A phenylalanine on one of the target's helices marked the site, facing the binder alongside a second phenylalanine, with a glycine-rich loop nearby. The target was a YCII-related domain-containing protein from the Terrabacteria group, possibly a single domain of it, and the binder was a 90-residue minibinder. All structures and binding outcomes here were computed, and none was measured.

Target sequence: MAKYAFLFIDDGVDYQGAPTPEQQKVYADIFKWFETNGGRIVDGGAELQPTRTATTIRHPNGKATVMDGPFIEAKESVGGYTIFELPDREAAIALAKTWPGHAVEVRSLVEQRDDQNVPADLARR

Starting binder: SEEDEEVEEEIDRVASAMSDRTLQIFLRFVLRMFARQFGLDGLQDVIEEFAGDEPLPREELLRQARRAARAMSLENKRKFLRLARSFARR

Computed backbone of the complex, before any changes:
Amino acid sequence: MAKYAFLFIDDGVDYQGAPTPEQQKVYADIFKWFETNGGRIVDGGAELQPTRTATTIRHPNGKATVMDGPFIEAKESVGGYTIFELPDREAAIALAKTWPGHAVEVRSLVEQRDDQNVPADLARR
Amino acid sequence: SEEDEEVEEEIDRVASAMSDRTLQIFLRFVLRMFARQFGLDGLQDVIEEFAGDEPLPREELLRQARRAARAMSLENKRKFLRLARSFARR
């Protein structure tokens, strides 16, 4: 068993007003997908606000800069996430293929070790 | 209604059978992902109780599950129950 982050990707379209019948069907299919697969969830995650509400902080030359907006200008963006516990990567991919929304990115979680005090990756930045 | 009470009792039965960990995961999932769909956005104190990552005592989890169930329409109670059963089978 391993943990996988499912990052739910929005298509970048700014939907205004009440949802259309097609959007309502997708929302209903997404709810059913969670109803079917809820037993594998170990962290329910959250839905995120749009990227226009984001703030990005960077540390060029060791000093923080604060900018309105997402870290990258892209049409698609992460709109939410959920953490599943699944047997292996093939199981995670198979589950992701059934996602009825626009897209999903699947990434395994880093395994935590008792004796790891300073992550080597952070030291190399 | 009588059917409302029957579904609420079944929700309580299923939630009471969950482990503390499963019940926490289930309630946080509903409140974080589906509060508006279930008509729970008017229960701000319930939503805030589950905003943090700290575990809640089991008695509090069950109390909030019962409160949420009573606040839902019959249709939403049925959806909530089906979702609870899915989590309980883990």
């Amino acid at each position: 068993m391993a943990k996988y982050a499912f990052l739910f990707i929005d298509d970048g379209v700014d939907y205004q007003g009440a949802p259309t019948p097609e959007q309502q069907k997708v929302y209903a299919d997404i709810f059913k997908w969670f109803e079917t697969n809820g037993g594998r969830i170990v962290d329910g995650g959250a839905e995120l606000q749009p990227t226009r509400t984001a703030t990005t902080i960077r540390h060029p030359n060791g000093k923080a800069t604060v900018m309105d907006g997402p870290f990258i200008e892209a049409k698609e963006s992460v709109g939410g996430y959920t953490i599943f516990e699944l047997p292996d990567r093939e199981a995670a991919i198979a589950l992701a293929k059934t996602w009825p929304g626009h897209a999903v990115e699947v990434r395994s979680l880093v395994e935590q070790r008792d004796d790891q005090n300073v992550p080597a990756d952070l030291a190399r930045r | 209604s009588e059917e409302d009470e029957e579904v609420e009792e079944e929700i309580d039965r299923v939630a009471s059978a969950m482990s503390d960990r499963t019940l926490q995961i289930f309630l946080r999932f509903v409140l974080r992902m589906f509060a508006r769909q279930f008509g729970l956005d008017g229960l701000q104190d319930v939503i805030e109780e589950f905003a943090g990552d700290e575990p809640l005592p089991r008695e509090e989890l069950l109390r909030q599950a019962r409160r949420a169930a009573r606040a839902m329409s019959l249709e939403n109670k049925r959806k909530f129950l089906r979702l609870a059963r899915s989590f309980a089978r883990r």

That phenylalanine was the target's F31, and its neighbour was F34. The binder approached them with helices 2 and 5. Each variant was built on the best design so far, called the template, and compared with it.

## Variant 1: M33L+F34M+Q37L+L83M

Binder M33 lay against target A46 and E47, and binder F34 against target F31 and F34. Binder Q37 only grazed target F31, while L83 rested on target E35.

Modelled in complex with the target, this variant seemed a stronger binder, and it became the template. All four new side chains met target F31. L33 also touched target F34, L37 reached Y27, and M83 spanned F34 and E35. Binder R36 gained a salt bridge to target E47, while S86 lost its hydrogen bonds to the G38 and G39 backbone. Fuller nonpolar cover of the aromatic rings probably helped, though no single swap could be credited.

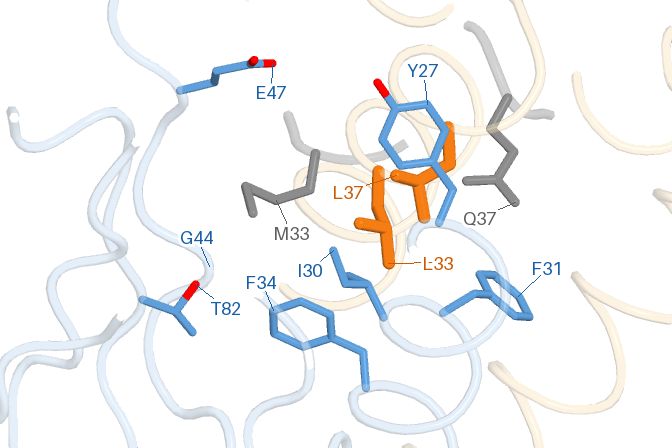
M33L and Q37L near target Y27, F31, F34 and E47, with old side chains gray, new ones orange and target residues blue. The close-ups each come from a single predicted structure, whose polar contacts are dashed; the discussion ignores those that don't recur across predictions.

## Variant 2: R32K+L33Q+L37I+F38L

Binder R32 hydrogen-bonded to the backbone of target G45. L33, L37 and F38 all touched target F31, with L33 also on F34 and L37 on Y27.

With these swaps, engagement with the target was predicted to be severely impaired, and the template stayed. No reliable binding pose emerged. A polar glutamine among the rings, reshaped hydrophobic neighbours and the loss of arginine's hydrogen-bonding group could each have contributed.

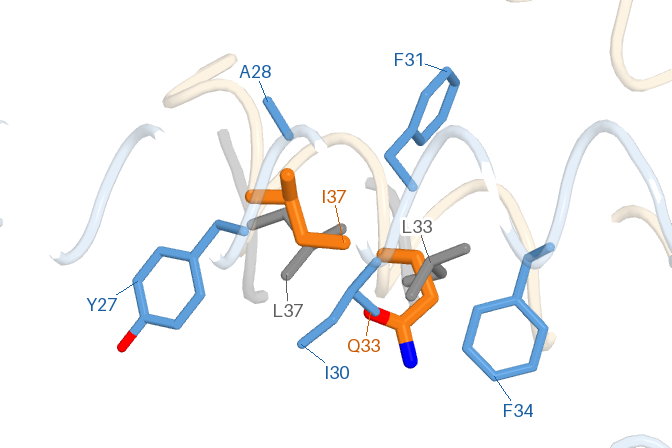
L37I and L33Q with target Y27, I30, F31 and F34.

## Variant 3: I25L

Binder I25, on helix 2, touched V42 in the target's loop.

Predicted binding was enhanced by this swap, which was carried forward. L25 contacted target I41 and D43 as well as V42. Leucine branches farther from the backbone than isoleucine, which probably let the same nonpolar bulk lie along more of the loop.

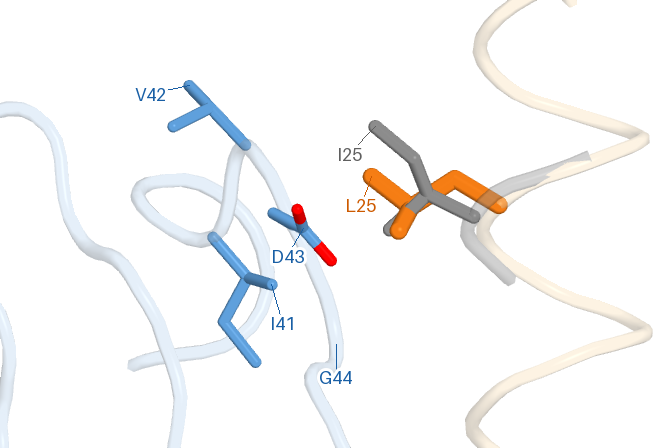
I25L beside target I41, V42, D43 and G44.

## Variant 4: F87Y

Binder F87, on helix 5, rested against target G38.

Grafting F87Y onto the template loosened its modelled grip, so phenylalanine was retained. Y87 still lay on G38, and the contacts did not explain the decline. The added hydroxyl may have been poorly accommodated without a hydrogen-bond partner on the target.

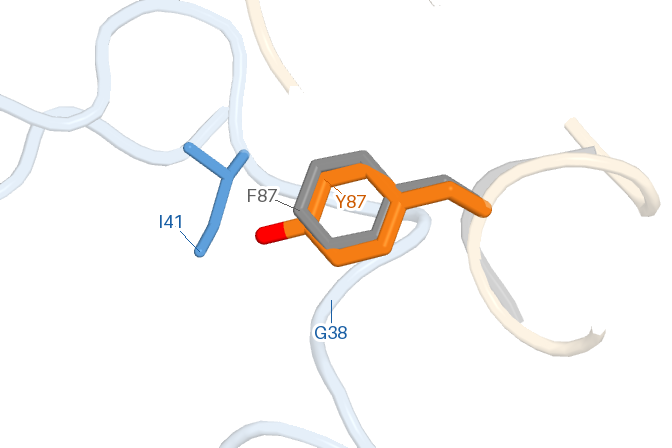
F87Y beside target G38 and I41.

## Variant 5: D4A

Binder D4, early in helix 1, had no lasting contact with the target.

In the modelled complex, D4A seemed about the same as a binder and was not adopted. Alanine also stayed clear of the target, so this charge probably mattered little to the interface.

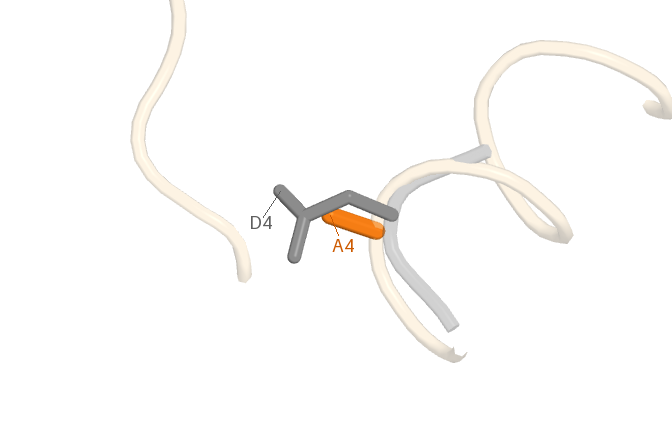
D4A, with no target residue close enough to draw.

## Variant 6: R36K+M83Y

Binder R36 lay against target E47 and formed a salt bridge with it. M83 stretched across target F31, F34 and E35.

Once the binder took on this pair, its expected engagement fell sharply, and neither swap was kept. The prediction gave no dependable pose. A rigid tyrosine ring may not have fitted where flexible methionine did, but its effect could not be separated from that of the lysine.

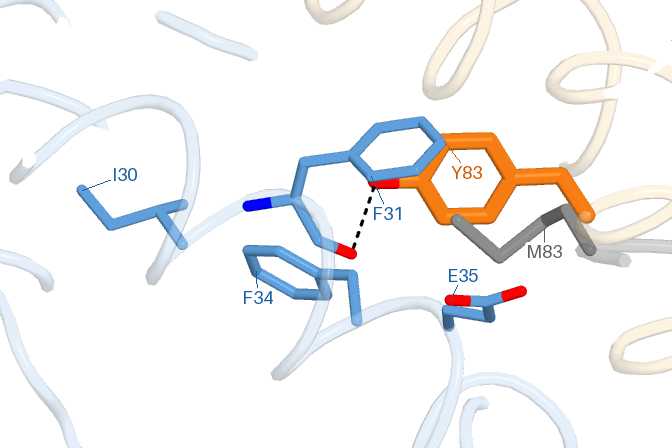
M83Y with target I30, F31, F34 and E35.

## Variant 7: L37Y+R82K

Binder L37 sat against target Y27 and F31, and R82 formed a salt bridge with target E35.

Computed binding was greatly diminished, leaving the template as it was. Y37 touched Y27 and I30 but no longer F31. K82 still lay against E35, without the salt bridge. Either loss might have been costly: leucine seemed better shaped to reach F31, and arginine's longer, forked side chain better placed to pair with the carboxylate.

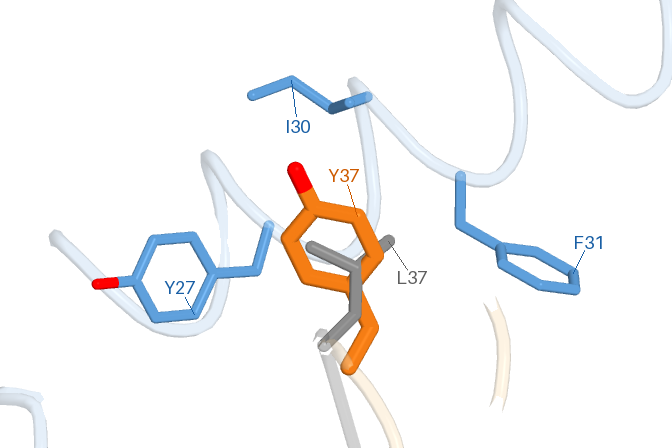
L37Y with target Y27, I30 and F31.

## Variant 8: R36P+L37F+K79R+R82K

Binder R36 and R82 held the salt bridges to target E47 and E35, respectively. L37 touched target Y27 and F31, and K79 lay along F31.

Adding these swaps greatly weakened the predicted grip, and the variant was dropped. Both salt bridges disappeared, with P36 only brushing E47. F37, like the earlier tyrosine, met Y27 and I30 but missed F31, while R79 kept its contact with that ring. Binder R32 and L33 picked up target A46, and R32 made a backbone hydrogen bond to E47. These gains apparently could not offset the losses, and proline may also have distorted helix 2.

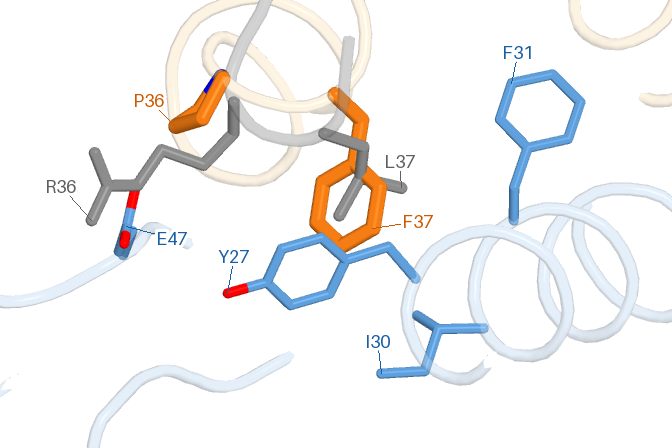
L37F and R36P with target Y27, I30, F31 and E47.

## Variant 9: D41E

Binder D41 lay in a loop and made no persistent contact with the target.

The modelled variant appeared to bind much as before, so the template was unchanged. E41 made no steady contact either, as might be expected from lengthening an acidic side chain outside the interface.

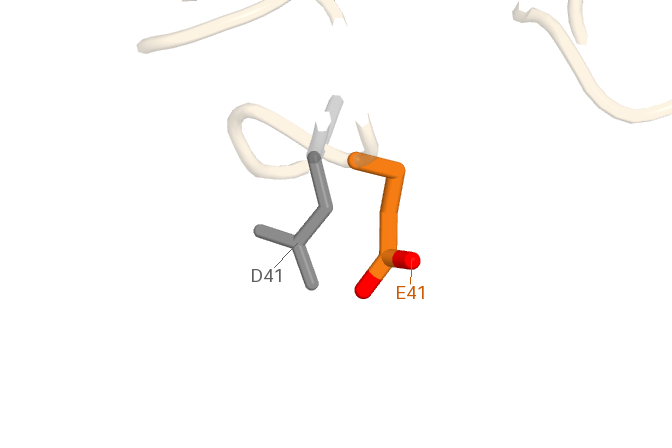
D41E, with no target residue within drawing range.

## Variant 10: L31P+D53N

Neither binder L31, in helix 2, nor binder D53, in a loop, consistently touched the target.

With this pair, engagement was predicted to be enhanced, and the variant became the template. P31 and N53 also lacked steady target contacts, so direct interactions did not explain the gain. Proline might have adjusted the shape of helix 2, or removing a negative charge might have helped indirectly. Neither swap was tried alone.

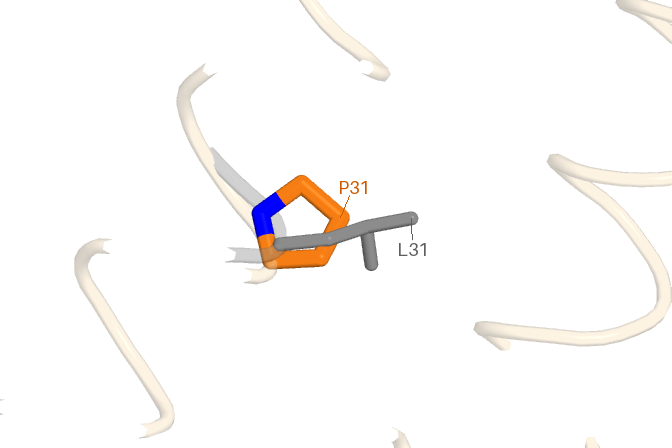
L31P, with no target residue near enough to show.

## Variant 11: M34F+K79A

Binder M34 and K79, from helices 2 and 5 respectively, both leaned on target F31.

Modelled binding was strongly diminished, and both swaps were discarded. The new phenylalanine and alanine still touched F31, but contacts changed farther along helix 5. Binder S86 stopped resting on target E35 and gained a backbone hydrogen bond to G39, while R90 lost its bond to the G38 backbone. Putting a stiff ring at 34 and removing lysine's long carbon chain may have changed how the helices settled around F31.

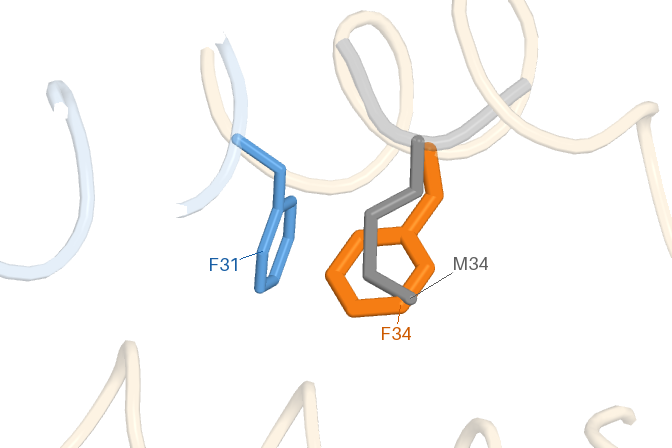
M34F beside target F31.

## Variant 12: F38W

Binder F38, on helix 2, lay against target F31.

Placing tryptophan here greatly loosened the computed grip, so F38 stayed. W38 still met F31, and new contacts appeared between binder F29 and target G45 and between binder L33 and target F31. Those gains did not account for the decline. The larger ring may have crowded its neighbours, and since this was a lone swap, the position appeared sensitive to ring size or shape.

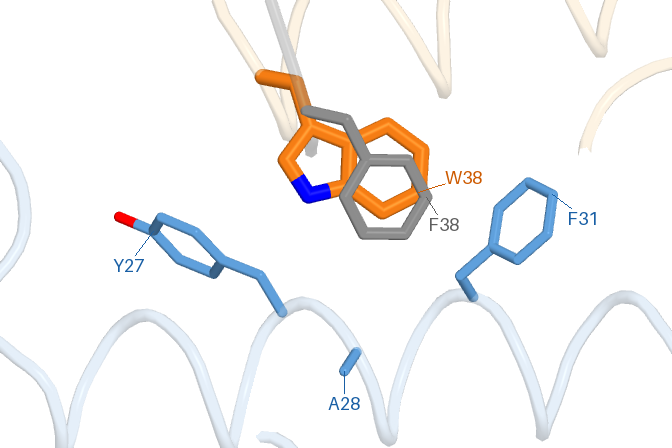
F38W with target Y27, A28 and F31.

## Variant 13: L25I+L33M+L37G+M83L

In the template, binder L25 covered target I41, V42 and D43, and L33 touched target F34. L37 met target Y27, I30 and F31, while M83 bridged F31, F34 and E35.

This variant seemed a far weaker binder in the model and was set aside. It had no trustworthy pose. Three swaps restored starting residues, including the isoleucine that had already fared worse than leucine at 25. Glycine at 37 removed a hydrophobic side chain and may also have destabilized the helix.

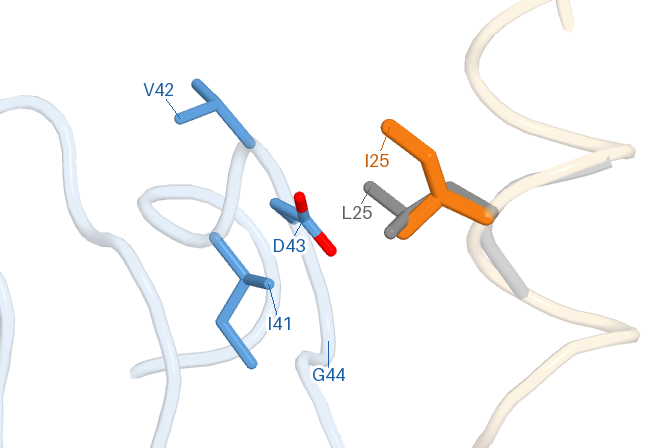
L25I near target I41, V42, D43 and G44, with the variant laid onto the template's pose.

## Variant 14: R36K+R82K+S86A+R90N

Binder R36 and R82 paired with target E47 and E35. S86 hydrogen-bonded to the backbone of target E35 and G38, and the terminal R90 to that of G38, G39 and I41.

With these swaps, the binder's predicted engagement was badly impaired, and the template stood. The pose shifted. K36 kept the salt bridge to E47, but K82 again formed none with E35. A86 had no hydroxyl to donate, and the shorter N90 scarcely reached G39. Losing these polar anchors together probably unseated helix 5.

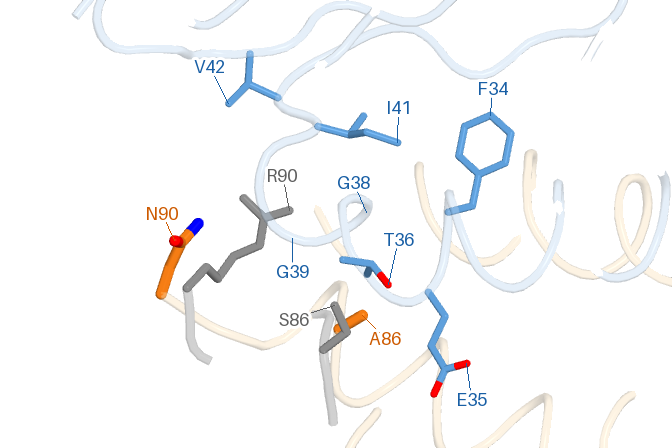
S86A and R90N near target E35, G38, G39 and I41.

## Variant 15: N76Y

Binder N76 sat on helix 5 without any regular target contact.

Predicted binding was essentially unaffected, and the swap was not retained. Y76 found no steady partner, so the ring apparently added no useful surface. Binder S86 stopped packing against target E35, at no evident cost.

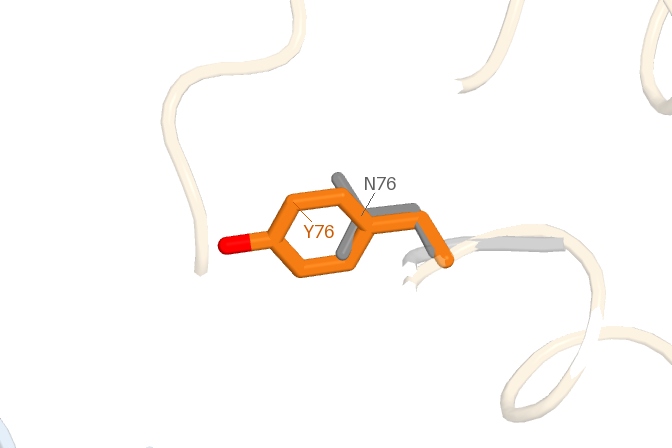
N76Y, with no target residue close enough to appear.

## Variant 16: R32K+K79T

Binder R32 hydrogen-bonded to the target G45 backbone, and K79 rested along target F31.

Grafting this pair onto the template sharply reduced its expected grip, so it was left out. K32 lost the G45 bond and only skimmed target E47, while T79 still touched F31. Binder L37 lost target I30, and R90 lost its bonds to G38 and G39. Binder L33 gained target F31, but R21 came near the like-charged target K3. The scattered changes suggested a less well seated binder, with either swap possibly responsible.

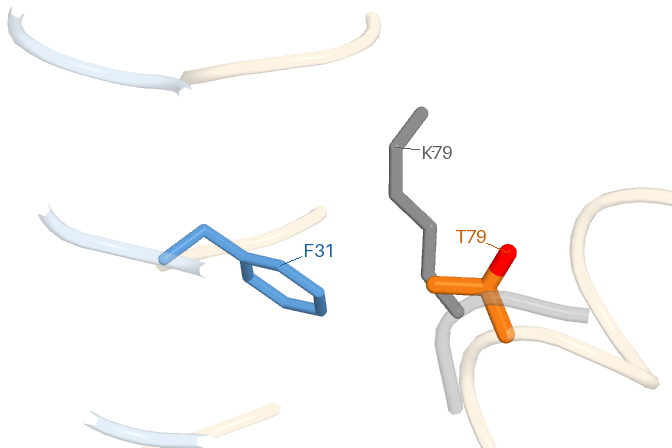
K79T beside target F31.

## Variant 17: R21V+L25I+R32E+K79Y

Binder R21 lightly brushed target V42, and L25 lay along I41 to D43. R32 bonded to the target G45 backbone, and K79 touched target F31.

The variant was modelled as a much weaker binder and was not taken forward. No convincing pose was found. Glutamate at 32 could not replace arginine as a hydrogen-bond donor and may have been repelled by target E47. The return to isoleucine at 25 and the other two swaps could also have contributed.

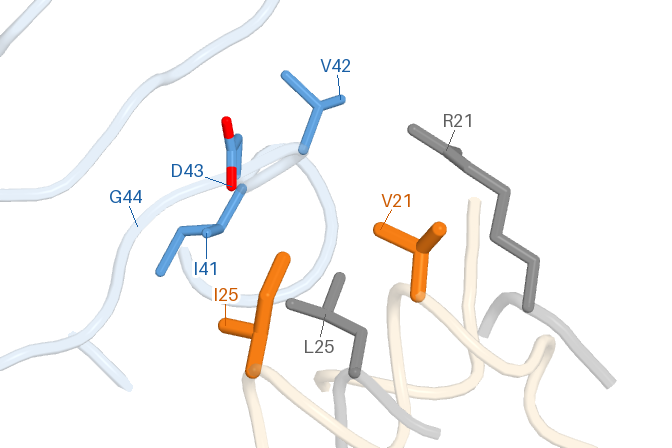
L25I and R21V near target I41, V42, D43 and G44.

## Variant 18: E3S

Binder E3, near the start of helix 1, made no stable target contact.

With serine there, predicted engagement was roughly preserved, and the template was not replaced. S3 likewise had no steady contact, suggesting again that this end of helix 1 contributed little.

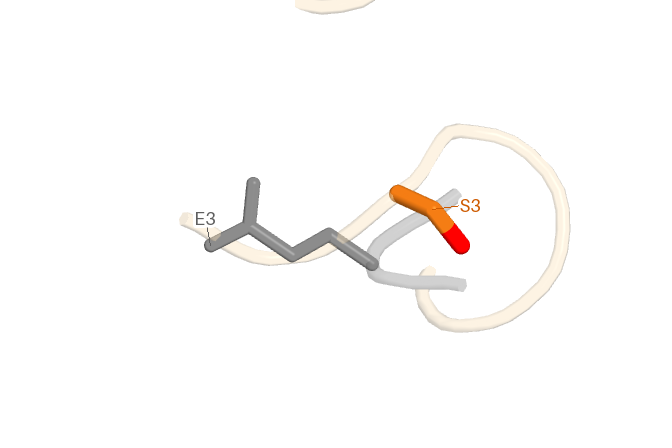
E3S, with no target residue nearby to draw.

## The final design

The best design was variant 10, carrying I25L+L31P+M33L+F34M+Q37L+D53N+L83M. It was predicted to bind far better than the start, with a confidently modelled interface.

Final binder: SEEDEEVEEEIDRVASAMSDRTLQLFLRFVPRLMARLFGLDGLQDVIEEFAGNEPLPREELLRQARRAARAMSLENKRKFLRMARSFARR

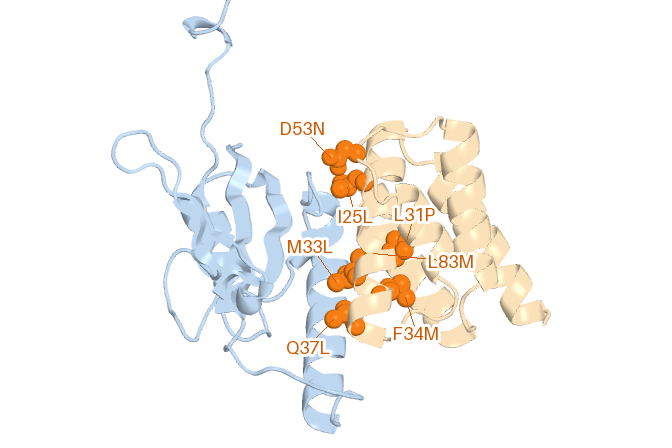
The whole final complex, with the target pale blue, the binder pale orange and side chains that differ from the start as orange spheres.

## What this target wanted

The predictions favored close-fitting nonpolar cover over target Y27, I30, F31 and F34. Binder L33, M34, L37, F38 and M83 supplied it, together with F29 and the long side chain of K79. Leucine at 37 reached F31 where aromatic replacements missed it, and phenylalanine at 38 was strongly preferred to tryptophan. Along the target's loop, leucine at 25 was favored over isoleucine, and phenylalanine at 87 over tyrosine.

Around this patch, the favored design used R36 and R82 for salt bridges to target E47 and E35. It bonded to the target backbone through R32 at G45, S86 at E35 and G38, and R90 at G38, G39 and I41. Lysine at 82 never kept its salt bridge, although these polar positions were only ever changed alongside others.

The predictions argued against larger rings in the nonpolar patch and against combinations that stripped its side chains or the surrounding polar anchors. Binder positions 3, 4, 41 and 76 tolerated the swaps tried, while L31P+D53N was favored for reasons the contacts did not reveal.